# Reshaping a nanobody against a molybdopterin synthase subunit

The target is the molybdopterin synthase sulfur carrier subunit from Ruficoccus amylovorans.

Target sequence: MKQIKILYFGQLRQARGLAEETVNTPAETLAELFTLQSASHGLTLASRHLKMARNDEFCPPAEALCDGDTVAFLPPVCGG

Starting nanobody, numbered sequentially: QVKLEESGGGLVQAGGSLRLSCAASGSTSGLDYMGWFRQAPGKEREFVADIDLAEDETYYADSVKGRFTIYRDNYKNTVYLQMNSLKPEDTAVYYCNAQDDFSVKMYWGQGTQVTVSS

Structure prediction before any mutation:
């Protein structure tokens, strides 16, 4: 279990109801963490459309998590 | 780099109205969203409303739909929250939030107290 601070950007704030939270998670990658959070909270955006950042730097979704990391999930900013 | 200053809070009776303001200063041209969160004693800081600055689209928590309206004044880099039909359960500290996706930064104001008496 790792302690991770999660920042929700854009529409994920409305979907989660929070801008940030701290979780204890078994997830090994940023993508896996988002999958678990989506399952727990009904977040409907597919992870392939998200930008992800670890400790304020954009990274691939497959990047490994370390205990104490801050992770950001940033959906695409686009209108229809 | 971005400073947010809230104003407009206060004490109001149930059924009353207040308008909150959030003025953004500094490097504001990169902001993608601005909005409002609130925190009551013993609760998490929860989403209230926000506005997508590129599309001018607004979003509301279910608990405030139909009662609160968020809008902006591009001339002043200011976002407003018009709160009507206030209820005691709306009592909280209201925080302005702004996000810059490119820099992966989010900014918070210091908060403004809204108290709704029954």
């Amino acid at each position: 279990m790792k302690q991770i601070k999660i920042l929700y950007f854009g529409q994920l704030r409305q979907a989660r109801g929070l801008a940030e939270e701290t979780v204890n998670t078994p997830a090994e990658t940023l993508a896996e963490l988002f999958t678990l959070q989506s399952a727990s909270h009904g977040l409907t955006l597919a992870s392939r459309h998200l930008k992800m950042a670890r400790n304020d730097e954009f990274c691939p979704p497959a990047e490994a998590l370390c205990d104490g990391d801050t992770v950001a999930f940033l959906p695409p900013v686009c209108g229809g | 780099q971005v400073k947010l200053e809230e104003s407009g809070g206060g004490l109001v009776q149930a059924g009353g109205s207040l308008r909150l303001s959030c003025a953004a200063s500094g490097s504001t041209s990169g902001l993608d969203y601005m909005g409002w969160f609130r925190q009551a004693p013993g609760k998490e800081r929860e989403f209230v409303a926000d506005i997508d600055l590129a599309e001018d689209e607004t979003y509301y928590a279910d608990s405030v739909k139909g009662r609160f309206t968020i809008y902006r004044d591009n001339y002043k880099n200011t976002v407003y929250l018009q709160m009507n039909s206030l209820k005691p359960e709306d009592t909280a500290v209201y925080y302005c939030n702004a996000q810059d996706d490119f820099s992966v930064k989010m900014y918070w104001g210091q908060g403004t107290q809204v108290t709704v008496s029954s």

All structures and binding effects here are computed, and only experiments could confirm them.

## CDR2 and CDR3 around target R13 and F9

Step 1. What happens when the nanobody takes D50Y and V104N?

Prediction: Binding is greatly reduced, with no reliable pose. In the parent, here the starting design, D50 in CDR2 forms a salt bridge with target R13 and a hydrogen bond to Q14. V104 in CDR3 rests on target F9, A53 and F58. Removing the charge or putting an amide on that greasy patch could each be costly.

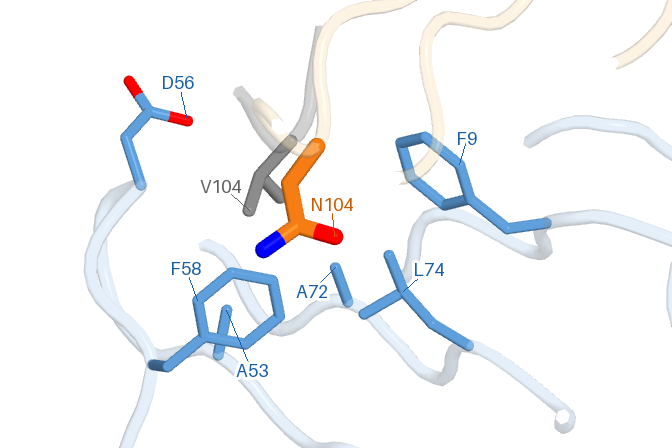
V104N overlaid on the parent's pose near target F9, A53 and F58, with the old side chain gray, the new one orange and target residues blue. Here and below, any dashes link polar atoms that lie close in one sampled model; the text counts only contacts that most of the models share.

Step 2. How does M106Q fare in CDR3?

Prediction: It strongly destabilizes the complex, leaving the pose uncertain. M106 lies against target L7, F9 and A19, and in this parent a polar amide apparently cannot make up for that hydrophobic contact.

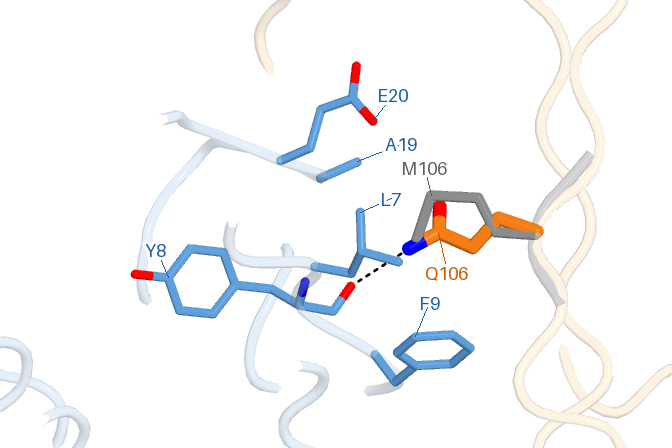
M106Q beside target L7, F9 and A19.

Step 3. What about E55I, Y59L, Q99M and M106E together?

Prediction: The variant comes out far behind and has no dependable pose. The parent's E55 only grazes target C78, while Y59 leans on Q14 and Q99 hydrogen-bonds to the Y8 and G10 backbone. Methionine cannot replace those bonds, and E106 would bring charge to a nonpolar surface, though no single cause is isolated.

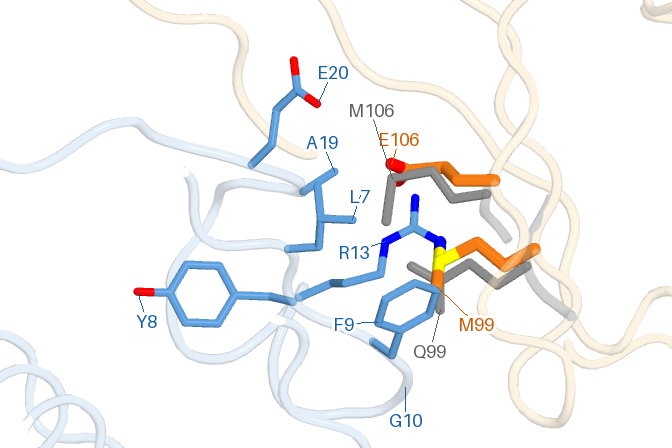
M106E and Q99M near target L7, Y8, F9 and G10.

Step 4. What does D101M do in CDR3?

Prediction: The modelled interface improves. D101 contacts only target L74, whereas methionine reaches F9, L74, P75 and V77. A flexible, nonpolar chain probably suits this cluster better than a carboxylate, which prefers water. The nanobody's Q99 also gains a hydrogen bond to target R13. D101M joins the parent.

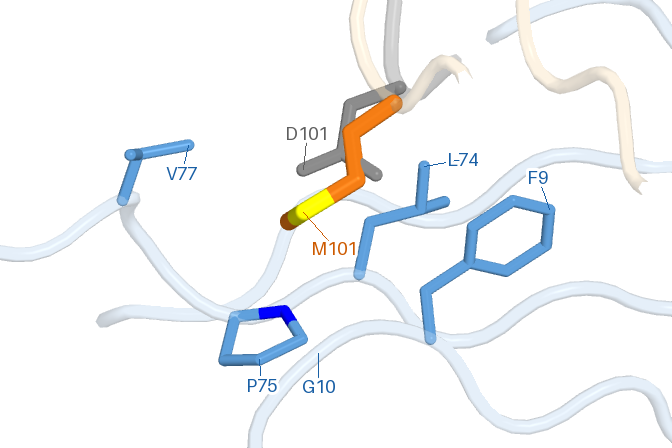
D101M among target F9, L74, P75 and V77.

## The loops facing target G10 to Q14

Step 5. How do Y33I and K105P affect the complex?

Prediction: They are heavily disfavored by the calculation, and no clear pose emerges. Y33 in CDR1 covers target G10 and R13, while K105 merely brushes F9. Isoleucine lacks the ring's broad face, and proline may distort CDR3.

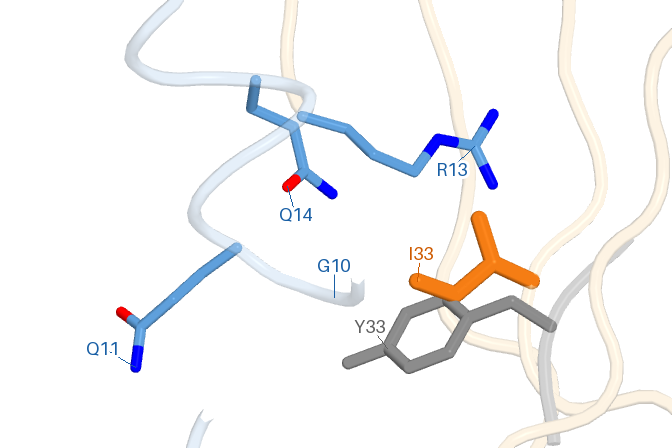
Y33I near target G10 and R13.

Step 6. Where do Y59D and F102S leave the design?

Prediction: It comes out behind. D59 still meets target Q14, and position 102 remains only just in touch with target F58. However, hydrogen bonds from the nanobody's D50 to target Q14 and from Q99 to target R13 disappear, so the cost may be indirect.

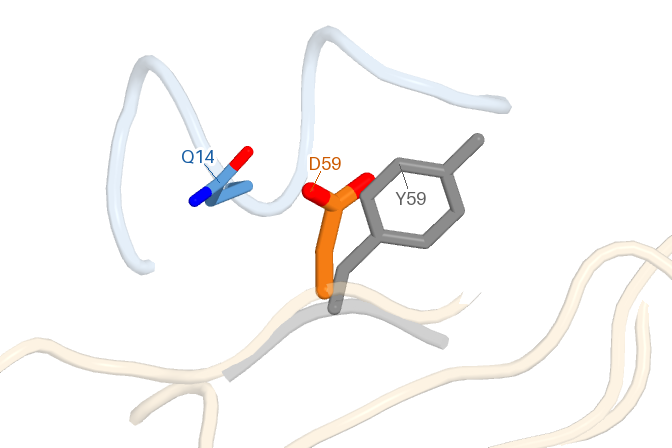
Y59D beside target Q14.

Step 7. And Y59R on its own?

Prediction: Binding is essentially unchanged. Arginine keeps the contact with target Q14 and extends to Q11. The nanobody's F47 now meets target R13, and its Y60 backbone bonds to Q14. Against that, Y33 leaves target R13, M106 leaves A19, and D50 loses its bond to Q14. These shifts seem to cancel, and the parent keeps Y59.

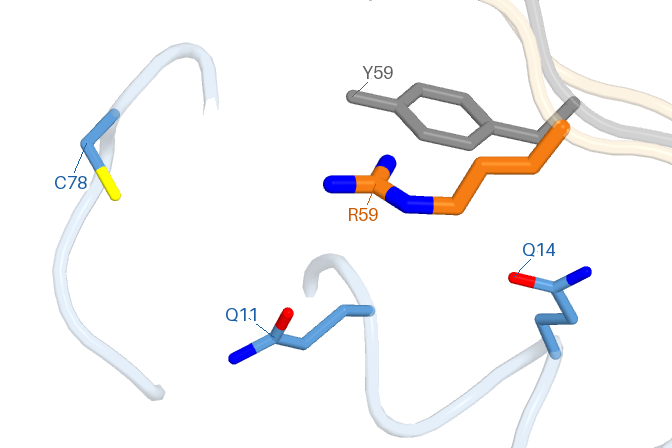
Y59R near target Q11 and Q14.

Step 8. What is the effect of Y33E?

Prediction: The modelled interface deteriorates. Glutamate makes a salt bridge with target R13 but gives up the ring's packing on G10 and R13. The nanobody's D50 and Q99 also lose their hydrogen bonds to target Q14 and R13, respectively. An extra ion pair apparently does not repay those losses.

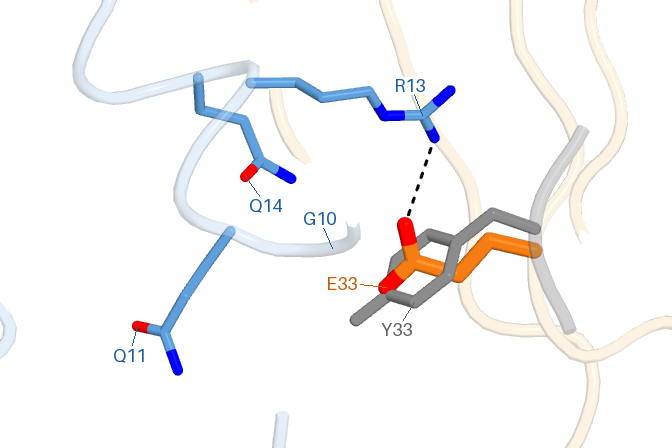
Y33E near target G10, R13 and Q14.

## The polar center and its hydrophobic neighbors

Step 9. How does the combination D50N, Q99N, M101S and V104L perform?

Prediction: It falls far behind, without a trustworthy pose. N50 lacks the charge that pairs with target R13, and N99 has less reach toward the target backbone. Serine is too small to span target F9, L74, P75 and V77, while leucine changes the shape presented to F58. Any of these could contribute.

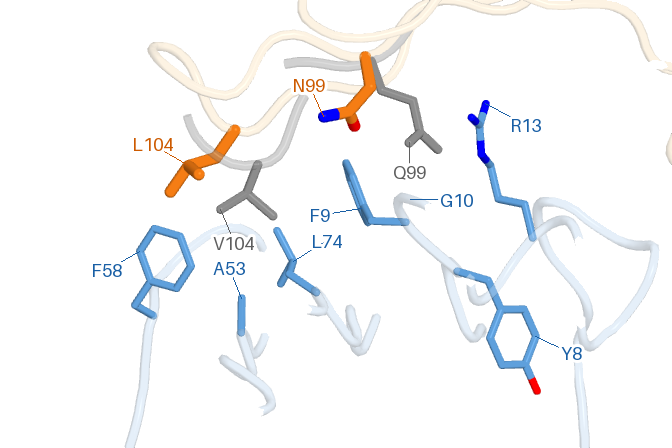
V104L and Q99N overlaid on the parent's pose near target F9, G10, R13 and F58.

Step 10. What follows from Y33F, D52A, Y59F and M106I?

Prediction: Binding is reduced. Both phenylalanines keep the tyrosines' packing, and position 52 has no lasting contact before or after. I106 stays on target F9 and trades A19 for L7, while Q99 loses its bond to target R13. These modest changes do not clearly explain the decline.

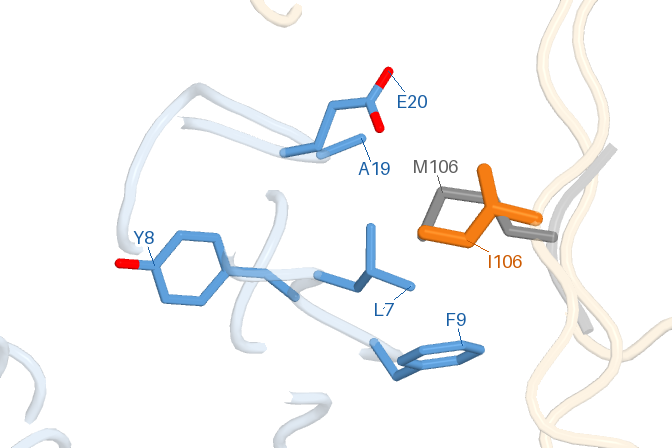
M106I beside target L7, F9 and A19.

Step 11. What does Q99M do alone?

Prediction: The calculation strongly disfavors it. Methionine still packs against target F9 and R13, but the hydrogen bonds to R13 and the Y8 and G10 backbone vanish. The nanobody's Y33 also slips off target R13. Because the two side chains are similar in size, polar bonding is probably what this position needs.

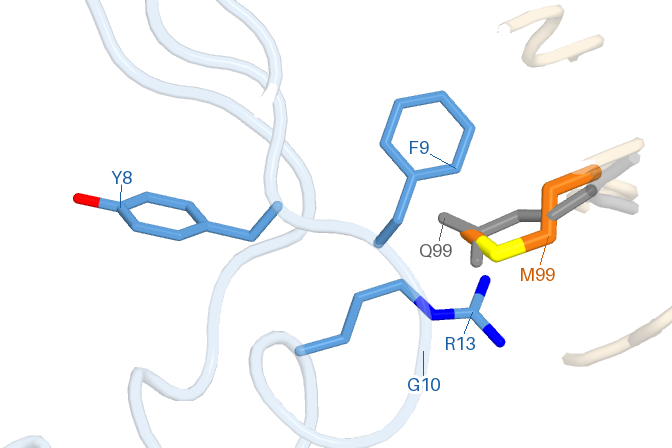
Q99M near target Y8, F9, G10 and R13.

Step 12. How do Y59N, M101L, F102W and V104I compare with the parent?

Prediction: They come out about level. N59 stays on target Q14, and L101 keeps methionine's partners. W102 settles on target V77, and I104 adds target E57 to valine's contacts. The nanobody's F47 and Y60 gain contacts with target R13 and Q14, but D50 loses its bond to Q14. The set seems tolerated, though none of it is carried forward.

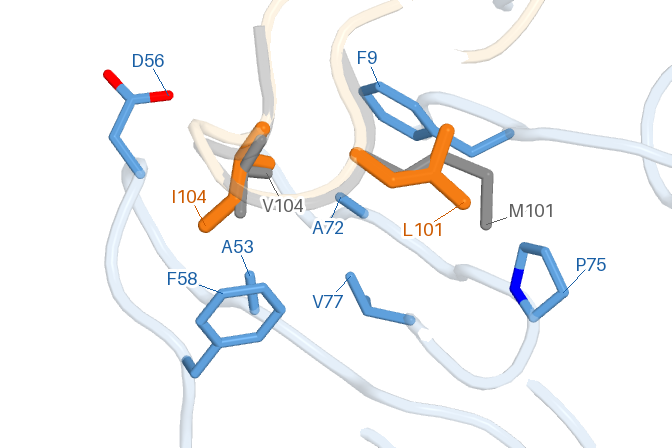
V104I and M101L near target F9, F58, P75 and V77.

Step 13. What happens with Y59D and N97G?

Prediction: The complex is sharply destabilized. D59 still touches target Q14, but glycine removes N97's hydrogen bond to target R13. The nanobody's Q99 loses its R13 bond too, and F37 leaves target L18, although M106 gains L7. The drop exceeds that of step 6, which also contains Y59D, suggesting a role for N97 without isolating it.

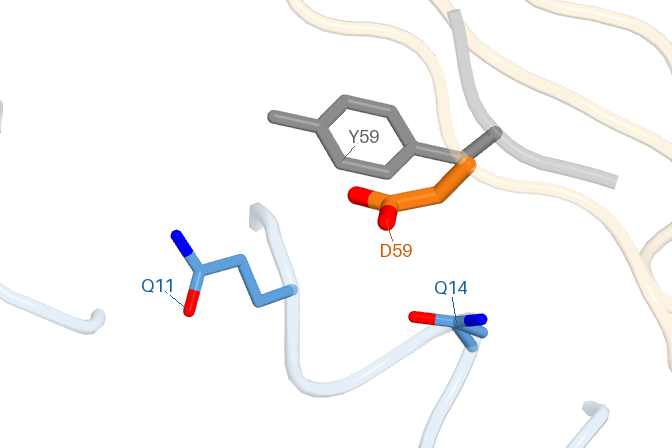
Y59D near target Q11 and Q14.

## CDR3 and the surrounding loops

Step 14. How does D52L fare alongside M106Q?

Prediction: The pair comes out ahead. L52 grazes target V77, where aspartate had no stable partner. Q106 trades packing on target F9 and A19 for light contact with L7, A19 and E20. The nanobody's M101 adds target G10, while Q99 loses its bond to R13. These contacts hardly explain the gain. Given step 2, glutamine's effect seems to depend on context, perhaps M101 or L52. Both substitutions enter the parent.

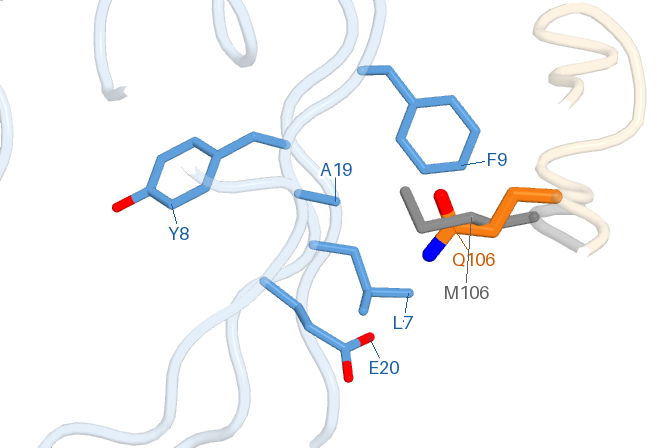
M106Q near target L7, A19 and E20.

Step 15. What about D32G, Y59H, F102I and V104A?

Prediction: Binding is severely reduced, and the pose is unresolved. In the parent, D32 rests on target V77, Y59 meets Q14 and F102 skims F58. V104 covers target F9, A53, F58 and L74. Alanine may underfill that patch and glycine may loosen CDR1, but their effects cannot be separated from the others.

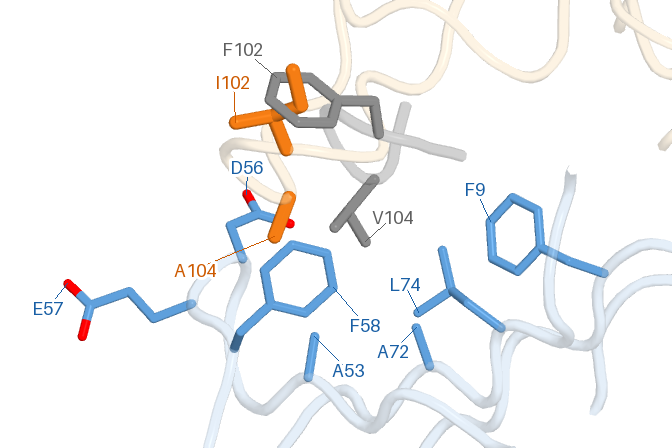
V104A and F102I near target F9, A53, F58 and L74.

Step 16. What do E55K, Q99D, D100N and V104I do together?

Prediction: They stabilize the complex. D99 gives up the bond to target Y8 but keeps the G10 backbone bond and forms a salt bridge with R13. The nanobody's Q106 now bonds to the backbone of target Y8 and A19 and packs on F9. I104 adds target E57, while K55 and N100 only brush target G79 and F9, respectively. The new polar network plausibly helps, though no substitution earns individual credit. All four are kept.

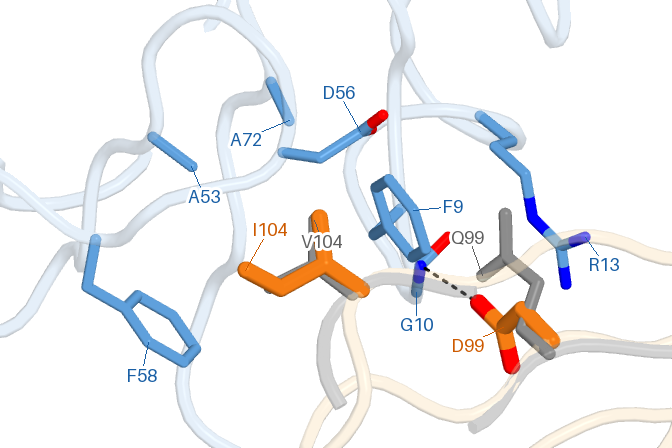
V104I and Q99D near target F9, G10, R13 and F58.

## What this target wants

The best design carries D52L, E55K, Q99D, D100N, D101M, V104I and M106Q. It has a confidently modelled interface and comes out far ahead of the start in the prediction.

Final sequence: QVKLEESGGGLVQAGGSLRLSCAASGSTSGLDYMGWFRQAPGKEREFVADILLAKDETYYADSVKGRFTIYRDNYKNTVYLQMNSLKPEDTAVYYCNADNMFSIKQYWGQGTQVTVSS

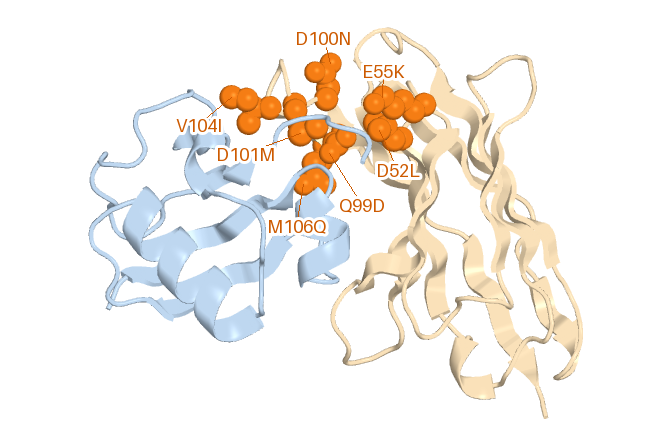
The final complex, with the target pale blue, the nanobody pale orange and side chains that differ from the start as orange spheres.

The predictions favor polar partners around target R13: an acid at nanobody position 50, asparagine at 97, and aspartate or glutamine at 99 to bond with the target backbone. Tyrosine at 33 covers target G10.

On the hydrophobic surface around target F9, F58 and L74, they favor methionine or possibly leucine at nanobody position 101, and valine or isoleucine at 104. Position 106 suits methionine or, in the right context, a glutamine that can reach the target backbone. Position 59 accepts tyrosine or arginine. Framework residues F37, E44, F47 and W108, never varied here, contact the target stretch from R13 to A19.

The calculations argue against a nonpolar side chain at 99 and an acid at 33 or 101. More tentatively, since these changes come only in combinations, they disfavor losing the charge at 50, removing the side chain at 97, and placing a small or polar residue at 104.